Interviewer: The target is a globin family protein from Spiruromorpha: MSHLEMQAKCMKILNEAGRVGTDEEAIQHGKNFYKLFYVWPSSGFTGQKILLALRIVINTYNDPETFKAYAREMVNRHIRFKMDRTLWLAFFTVLVNSLKEHTRIDEETEKAFLQIGKEFSDECLKHTIALNLPN

The starting binder is: NLDVDKFFEEMKDEDGKFLYFVFMNFFEVVKENGRASYFFPDDDEDFSEDDLKEEVLYFMFGFMGIKQ

Structure prediction before any mutation:
Amino acid sequence: MSHLEMQAKCMKILNEAGRVGTDEEAIQHGKNFYKLFYVWPSSGFTGQKILLALRIVINTYNDPETFKAYAREMVNRHIRFKMDRTLWLAFFTVLVNSLKEHTRIDEETEKAFLQIGKEFSDECLKHTIALNLPN
Amino acid sequence: NLDVDKFFEEMKDEDGKFLYFVFMNFFEVVKENGRASYFFPDDDEDFSEDDLKEEVLYFMFGFMGIKQ
């Protein structure tokens, strides 16, 4: 399954589940993610903000520079926590499993989510190592 | 000084229930995998369950774009 196919399948599920952020908004936020994450409280305080992070990860999957930049930002925001690759992937897995309880996700789409999550966690690990942080 | 129970009591809509579901599942993963000390500096072991809940919620705030 290509990166485009994985992204499209995952975005379809997120569009069905999410009530905050459209595809265009997610693309815009992915390119300007620093602005999004410091614009409080204009986006409100809702549970959908956790899904917005997932939308950014998925929407940037086919833009390697932005995808990696977002992963590095998540590491920077979590410096005070002792994060390793398994914890990053565990959180991503919890998000996917939570979506499965909320909406129907076929096996191929679930695999696409988890593959993207693995690549995200791998980039988080690379950045953690580059910063000489515990991993 | 975040009261996690009060935080979620104020979020009773479907979006708040989803956030609580994610929180509880991740909180249990952290506990069951022996990762609680990862949320405290210097591997501090003198923390309550409420302390851990607070730190786990702060972790999730980092993904939500919420200042701590």

Every structure and binding effect we discuss is computed, not measured.

The first mutant combines Y58R and K67P. Binder Y58, in helix 3, grazes target R80 and F81, while loop residue K67 has no stable contact. Does this pair damage the interface?

Designer: No, it likely benefits binding, and this mutant becomes the reference. P67 makes no lasting contact, and R58 sits near the like charge of target R80, so neither explains the gain directly. It may come from binder F40 and D42, which now form a backbone hydrogen bond and a salt bridge, respectively, with target K82.

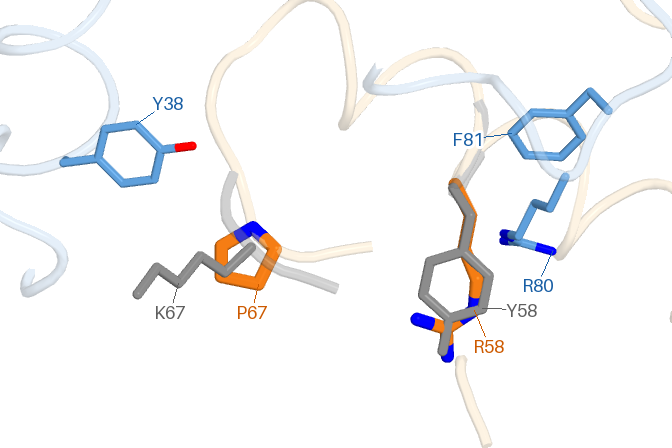
Y58R and K67P with target Y38, R80 and F81; old side chains are gray, new ones orange and target residues blue. Dashes in these pictures mark polar contacts in a single prediction; the text goes by what most predictions agree on, which may be fewer bonds.

Interviewer: Binder F26, in helix 2, rests against target L87, F91 and V94. Is binding impaired by F26M?

Designer: Yes, severely, according to the prediction. No reliable binding position emerges. Methionine is also hydrophobic, but this patch probably needs the broad, rigid face of a ring.

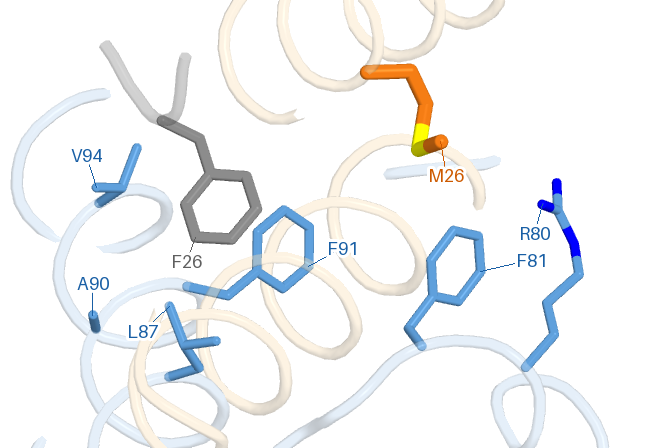
F26M with target L87, F91 and V94.

Interviewer: In the binder's loops, M11 touches target T46 and F39 touches target F81. Should I expect M11Q with F39L to leave binding intact, or change it?

Designer: Expect a change, much for the worse. The binder has no convincing placement. Losing an aromatic contact with target F81 could be responsible, though this mutant cannot separate the two mutations.

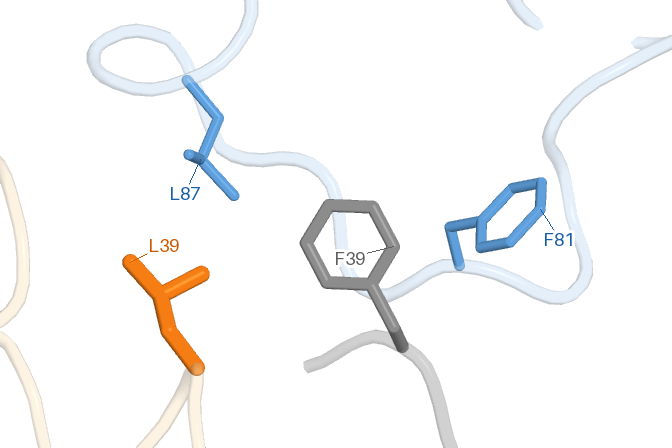
F39L with target F81 and L87.

Interviewer: Binder F7, in helix 1, has no consistent target contact in the reference. True or false: F7H would boost affinity.

Designer: False; predicted affinity drops sharply. H7 reaches target L36, but binder D15 loses its salt bridge to target R19, and binder L19 leaves target G47. Perhaps phenylalanine helps position the binder's helices in a way the more polar histidine cannot.

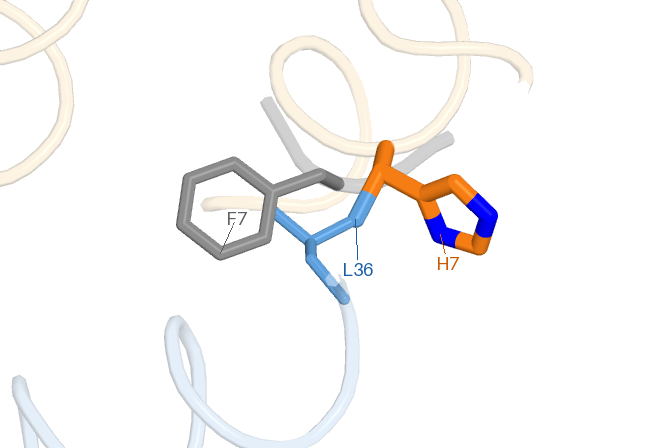
F7H with target L36.

Interviewer: Binder loop residue R35 forms a salt bridge with target D84 and leans on target L87, while binder F39 meets target F81. Would you keep or drop R35H with F39Y?

Designer: Drop it; predicted binding suffers badly. The complex is too uncertain to read. Histidine, shorter and mostly neutral, probably gives up the salt bridge, and tyrosine brings a hydroxyl to a greasy contact. Either could be costly.

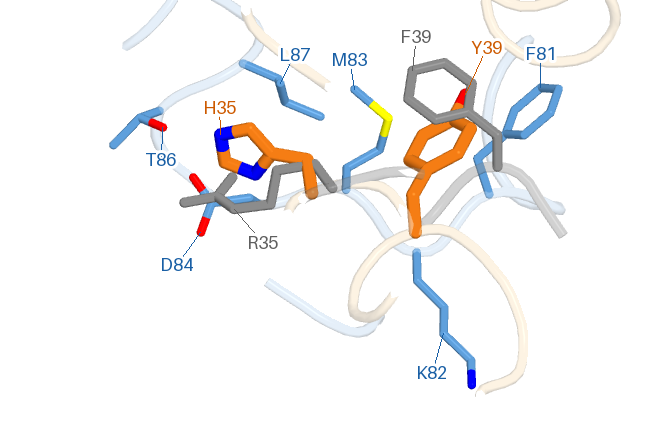
R35H and F39Y with target F81, D84 and L87.

Interviewer: Next come M11Q, F21L and S37D. Binder M11 touches target T46, F21 in helix 2 lies against target S98 and E101, and loop residue S37 has a backbone hydrogen bond to target K82. Does this mutant lose or gain affinity?

Designer: It gains predicted affinity and becomes the reference. L21 keeps both neighbours, while Q11 and D37 only brush the target. Binder N25 now hydrogen-bonds to target S98 and E101, possibly because leucine leaves it more room, and binder F7 reaches target T46. No single mutation can take the credit, but M11Q is evidently tolerable here, which casts suspicion on its earlier partner, F39L.

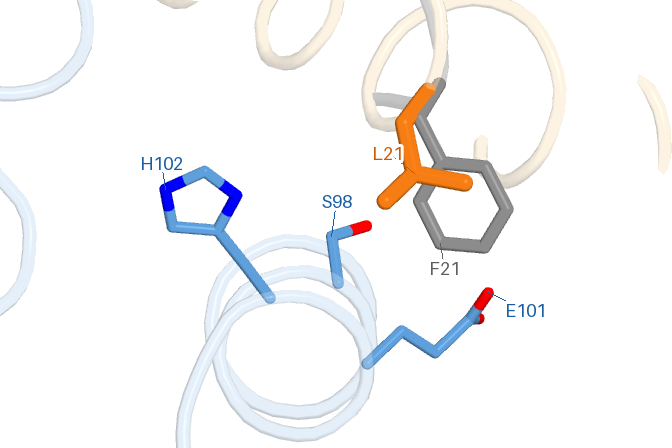
F21L with target S98, E101 and H102.

Interviewer: Binder Y38, in a loop, pairs backbone to backbone with target K82, hydrogen-bonds to target D84, and lies against D84 and L87. Does Y38K harm the interface?

Designer: Yes, binding likely suffers heavily. No dependable complex is predicted. Lysine might seem a good partner for an aspartate, but it presumably cannot replace a ring that covers target L87 and steadies the loop.

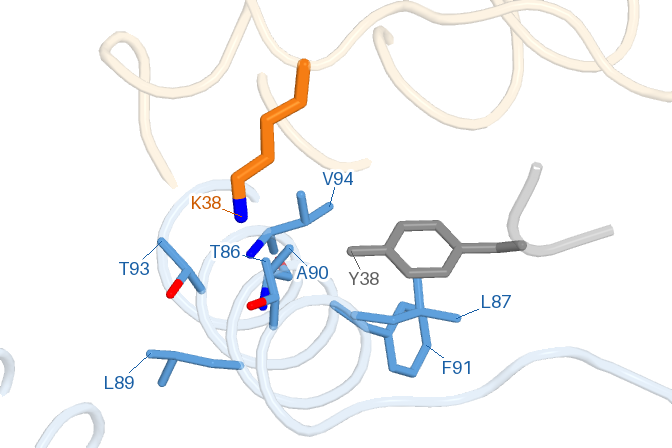
Y38K with target T86, L87 and A90.

Interviewer: In helix 3, binder E55 forms a salt bridge with target R80, and G62 skims target M74, R77 and H78. Just beyond, binder G65 grazes target F37. Is binding impaired by E55F, G62H and G65I together?

Designer: Yes, the prediction is that it's greatly impaired, with no settled placement. The mutant removes a charge pair and adds bulk where glycines allow a close approach. Any of these changes might be responsible.

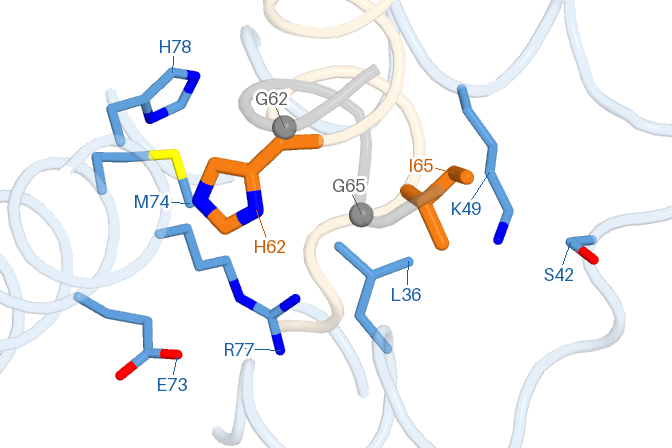
G62H and G65I with target K49, M74, R77 and H78.

Interviewer: Now Y38M, F63M and M64L. Binder Y38 holds target K82, D84 and L87. In helix 3, F63 nestles among target I50, A53, M74, F91 and L95, and M64 meets target T46, K49 and I50. Should I expect binding to hold or change?

Designer: Expect it to become far worse. M38 keeps the backbone pairing but loses the hydrogen bond to target D84. M63 shifts toward target H78 and W88, leaving I50, A53 and L95, while L64 trades target T46 for F45. Binder D42 also loses its salt bridge. Replacing two rings with flexible chains plausibly loosens the fit, though their shares are unknown.

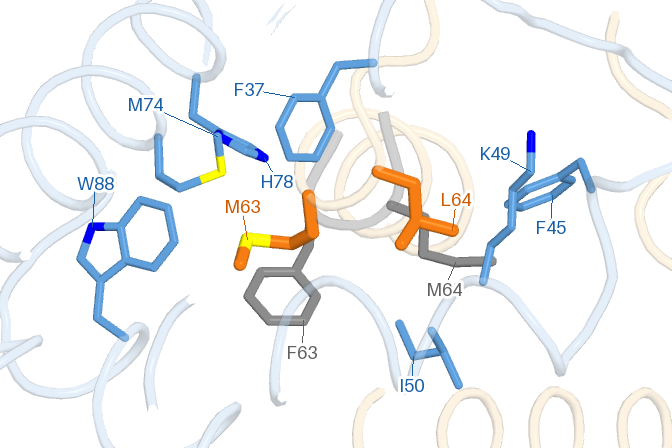
F63M and M64L with target F45, I50, M74 and W88.

Interviewer: Binder F7 touches target T46, and F26 covers target L87, F91 and V94. Binder F59, in helix 3, sits among target H78, F81, M83, L87, W88 and F91. True or false: F7M, F26Y and F59R together would raise affinity.

Designer: False; computed affinity falls steeply, and the binder finds no credible position. Putting a charge into the largely hydrophobic pocket around binder F59 is the obvious suspect, but positions 7 and 26 have each proved sensitive too.

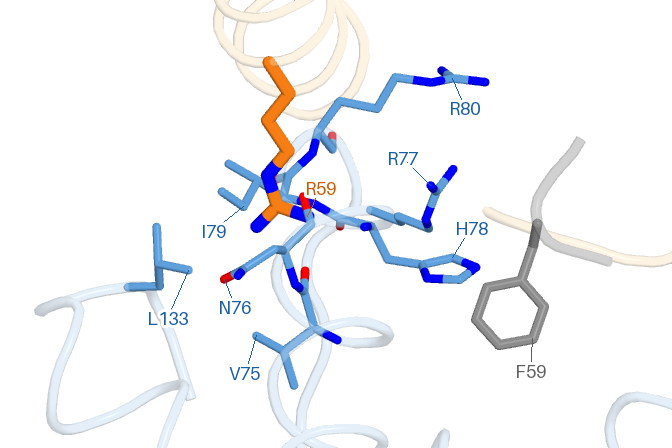
F59R with target R77, H78 and R80.

Interviewer: Binder N33, in helix 2, makes no lasting contact with the target. Would you keep N33M or drop it?

Designer: Keep it; predicted binding improves, making this the reference. M33 lightly touches target T86 and A90. It may extend the hydrophobic edge of the interface, or suit a helix better than asparagine does; such faint contacts don't settle the reason.

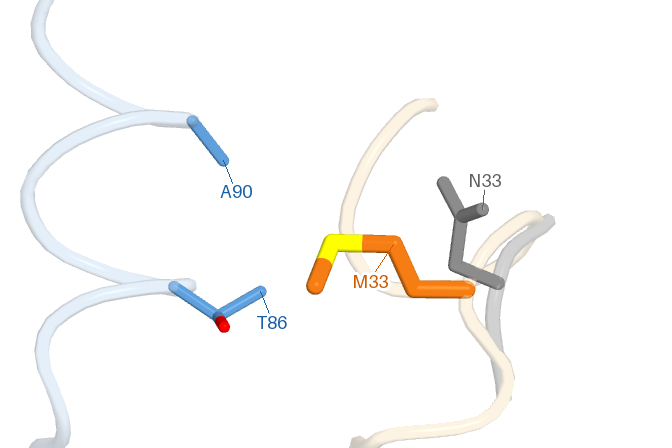
N33M with target T86 and A90.

Interviewer: Consider E10Q, Y38K and F39L. Binder E10, in helix 1, has no regular target partner, Y38 engages target K82, D84 and L87, and F39 rests on target F81 and L87. Is affinity lost or gained?

Designer: A great deal is lost in the prediction, which yields no trustworthy complex. Y38K was already damaging alone, so this says little about E10Q.

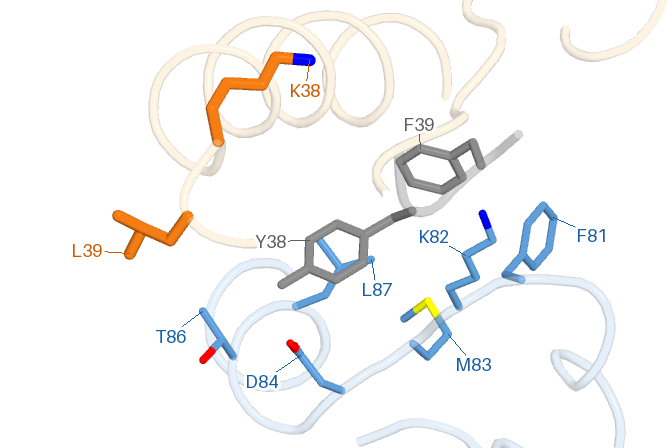
Y38K and F39L with target F81, D84 and L87.

Interviewer: What about E28S, Y38K and G62N? Binder E28, in helix 2, has no stable contact, Y38 has those same partners, and G62 makes a backbone hydrogen bond to target R77. Do they damage the interface?

Designer: Yes, binding likely suffers greatly, and the binder's position is unresolved. Losing the tyrosine is probably enough, leaving the other two mutations unjudged.

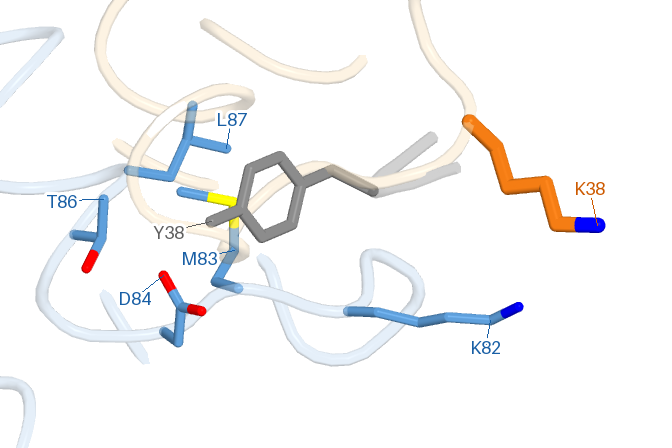
Y38K with target K82, D84 and L87.

Interviewer: Binder Y38 and F39 together cover the target's surface from F81 to L87. Is binding impaired by just Y38K and F39L?

Designer: Yes, it's predicted to be strongly impaired, again without a clear binding position. The loop loses both neighbouring rings, and the earlier loss evidently does not require E10Q.

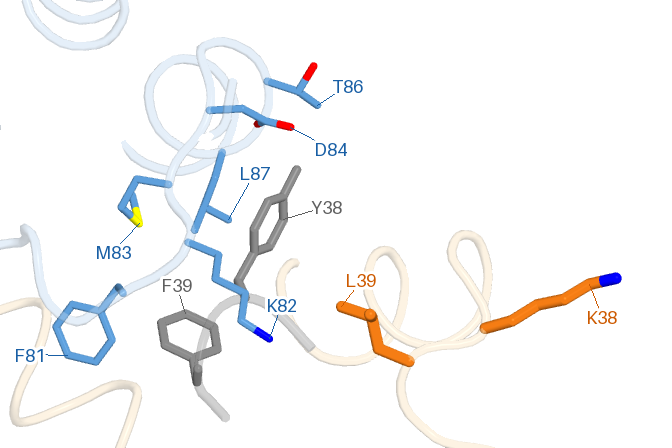
Y38K and F39L with target F81, K82 and L87.

Interviewer: And F39L alone, where the binder's ring spans target F81 and L87? Should I expect binding to stay intact?

Designer: No, expect a large change for the worse. L39 keeps target L87 but loses F81. Binder Y38 also loses its hydrogen bond to target D84, and binder N25 its bond to target E101. Leucine seems too small to brace this loop, which fits every mutant containing F39L.

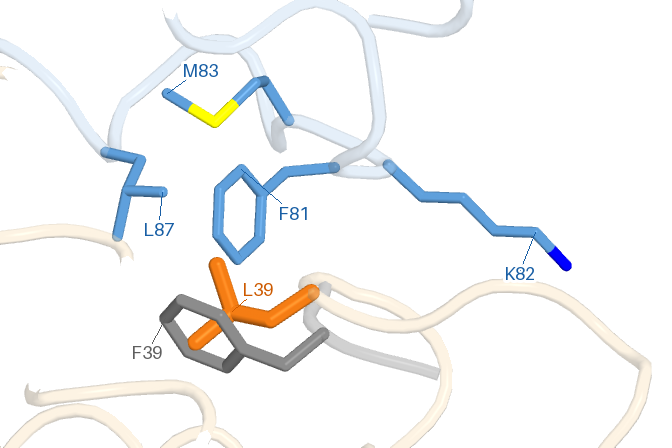
F39L with target F81 and L87.

Interviewer: Binder F7 has no persistent contact in this reference. Loop residue I66 rests on target K49 and makes a backbone hydrogen bond to target R77. True or false: F7L with I66E would boost affinity.

Designer: False; modelled affinity goes far down. L7 finds target P41, but E66 leaves target K49 and only grazes F33 and R77. Binder F63 also slips off target A53 and L95. Glutamate may be a poor substitute for nonpolar packing, even near positive charges, though F7L could equally be the cause.

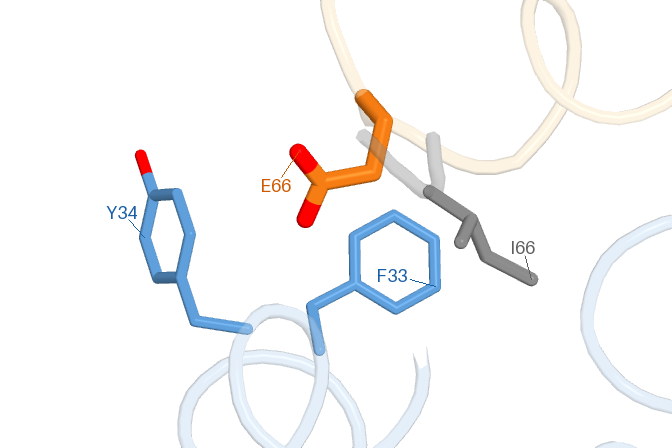
I66E with target F33 and Y34.

Interviewer: Binder D50, in helix 3, has no steady partner on the target. Would you keep D50E or drop it?

Designer: Either way; predicted binding hardly shifts, so the reference stays. E50 keeps the charge and likewise makes no lasting contact.

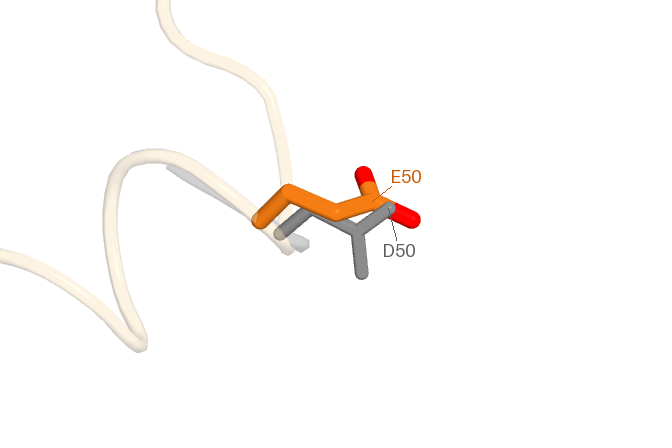
D50E, with no target residue close enough to be drawn.

Interviewer: Which design comes out best overall?

Designer: The one carrying M11Q, F21L, N33M, S37D, Y58R and K67P. It is predicted to bind far better than the start, with a confidently modelled interface.

Its sequence is: NLDVDKFFEEQKDEDGKFLYLVFMNFFEVVKEMGRADYFFPDDDEDFSEDDLKEEVLRFMFGFMGIPQ

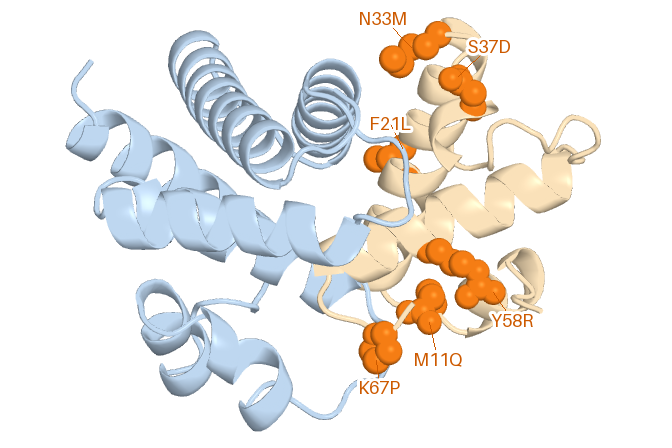
The final complex, with the target pale blue, the binder pale orange and side chains that differ from the start as orange spheres.

Interviewer: What does this target want from a binder?

Designer: The predictions favor aromatic rings against its hydrophobic surface. Single mutations support binder F26 on target L87, F91 and V94, F39 on target F81 and L87, and Y38 beside target D84 and L87. Binder F59 and F63 pack extensively around target F91, though they change only in combinations. Binder F18, L19 and V22, all unmutated, cover the region around target I50 and L95.

Around that core, the favored design has polar partners: binder N25 for target S98 and E101, D42 and the loop backbone for target K82, and E55 for target R80. The gains come with changes at the margins, such as methionine at binder position 33.

The predictions argue against swapping the core rings for flexible or charged side chains, and against replacing binder F7 despite its sparse contacts. More tentatively, they favor keeping glycine at binder positions 62 and 65 and a nonpolar side chain at 66.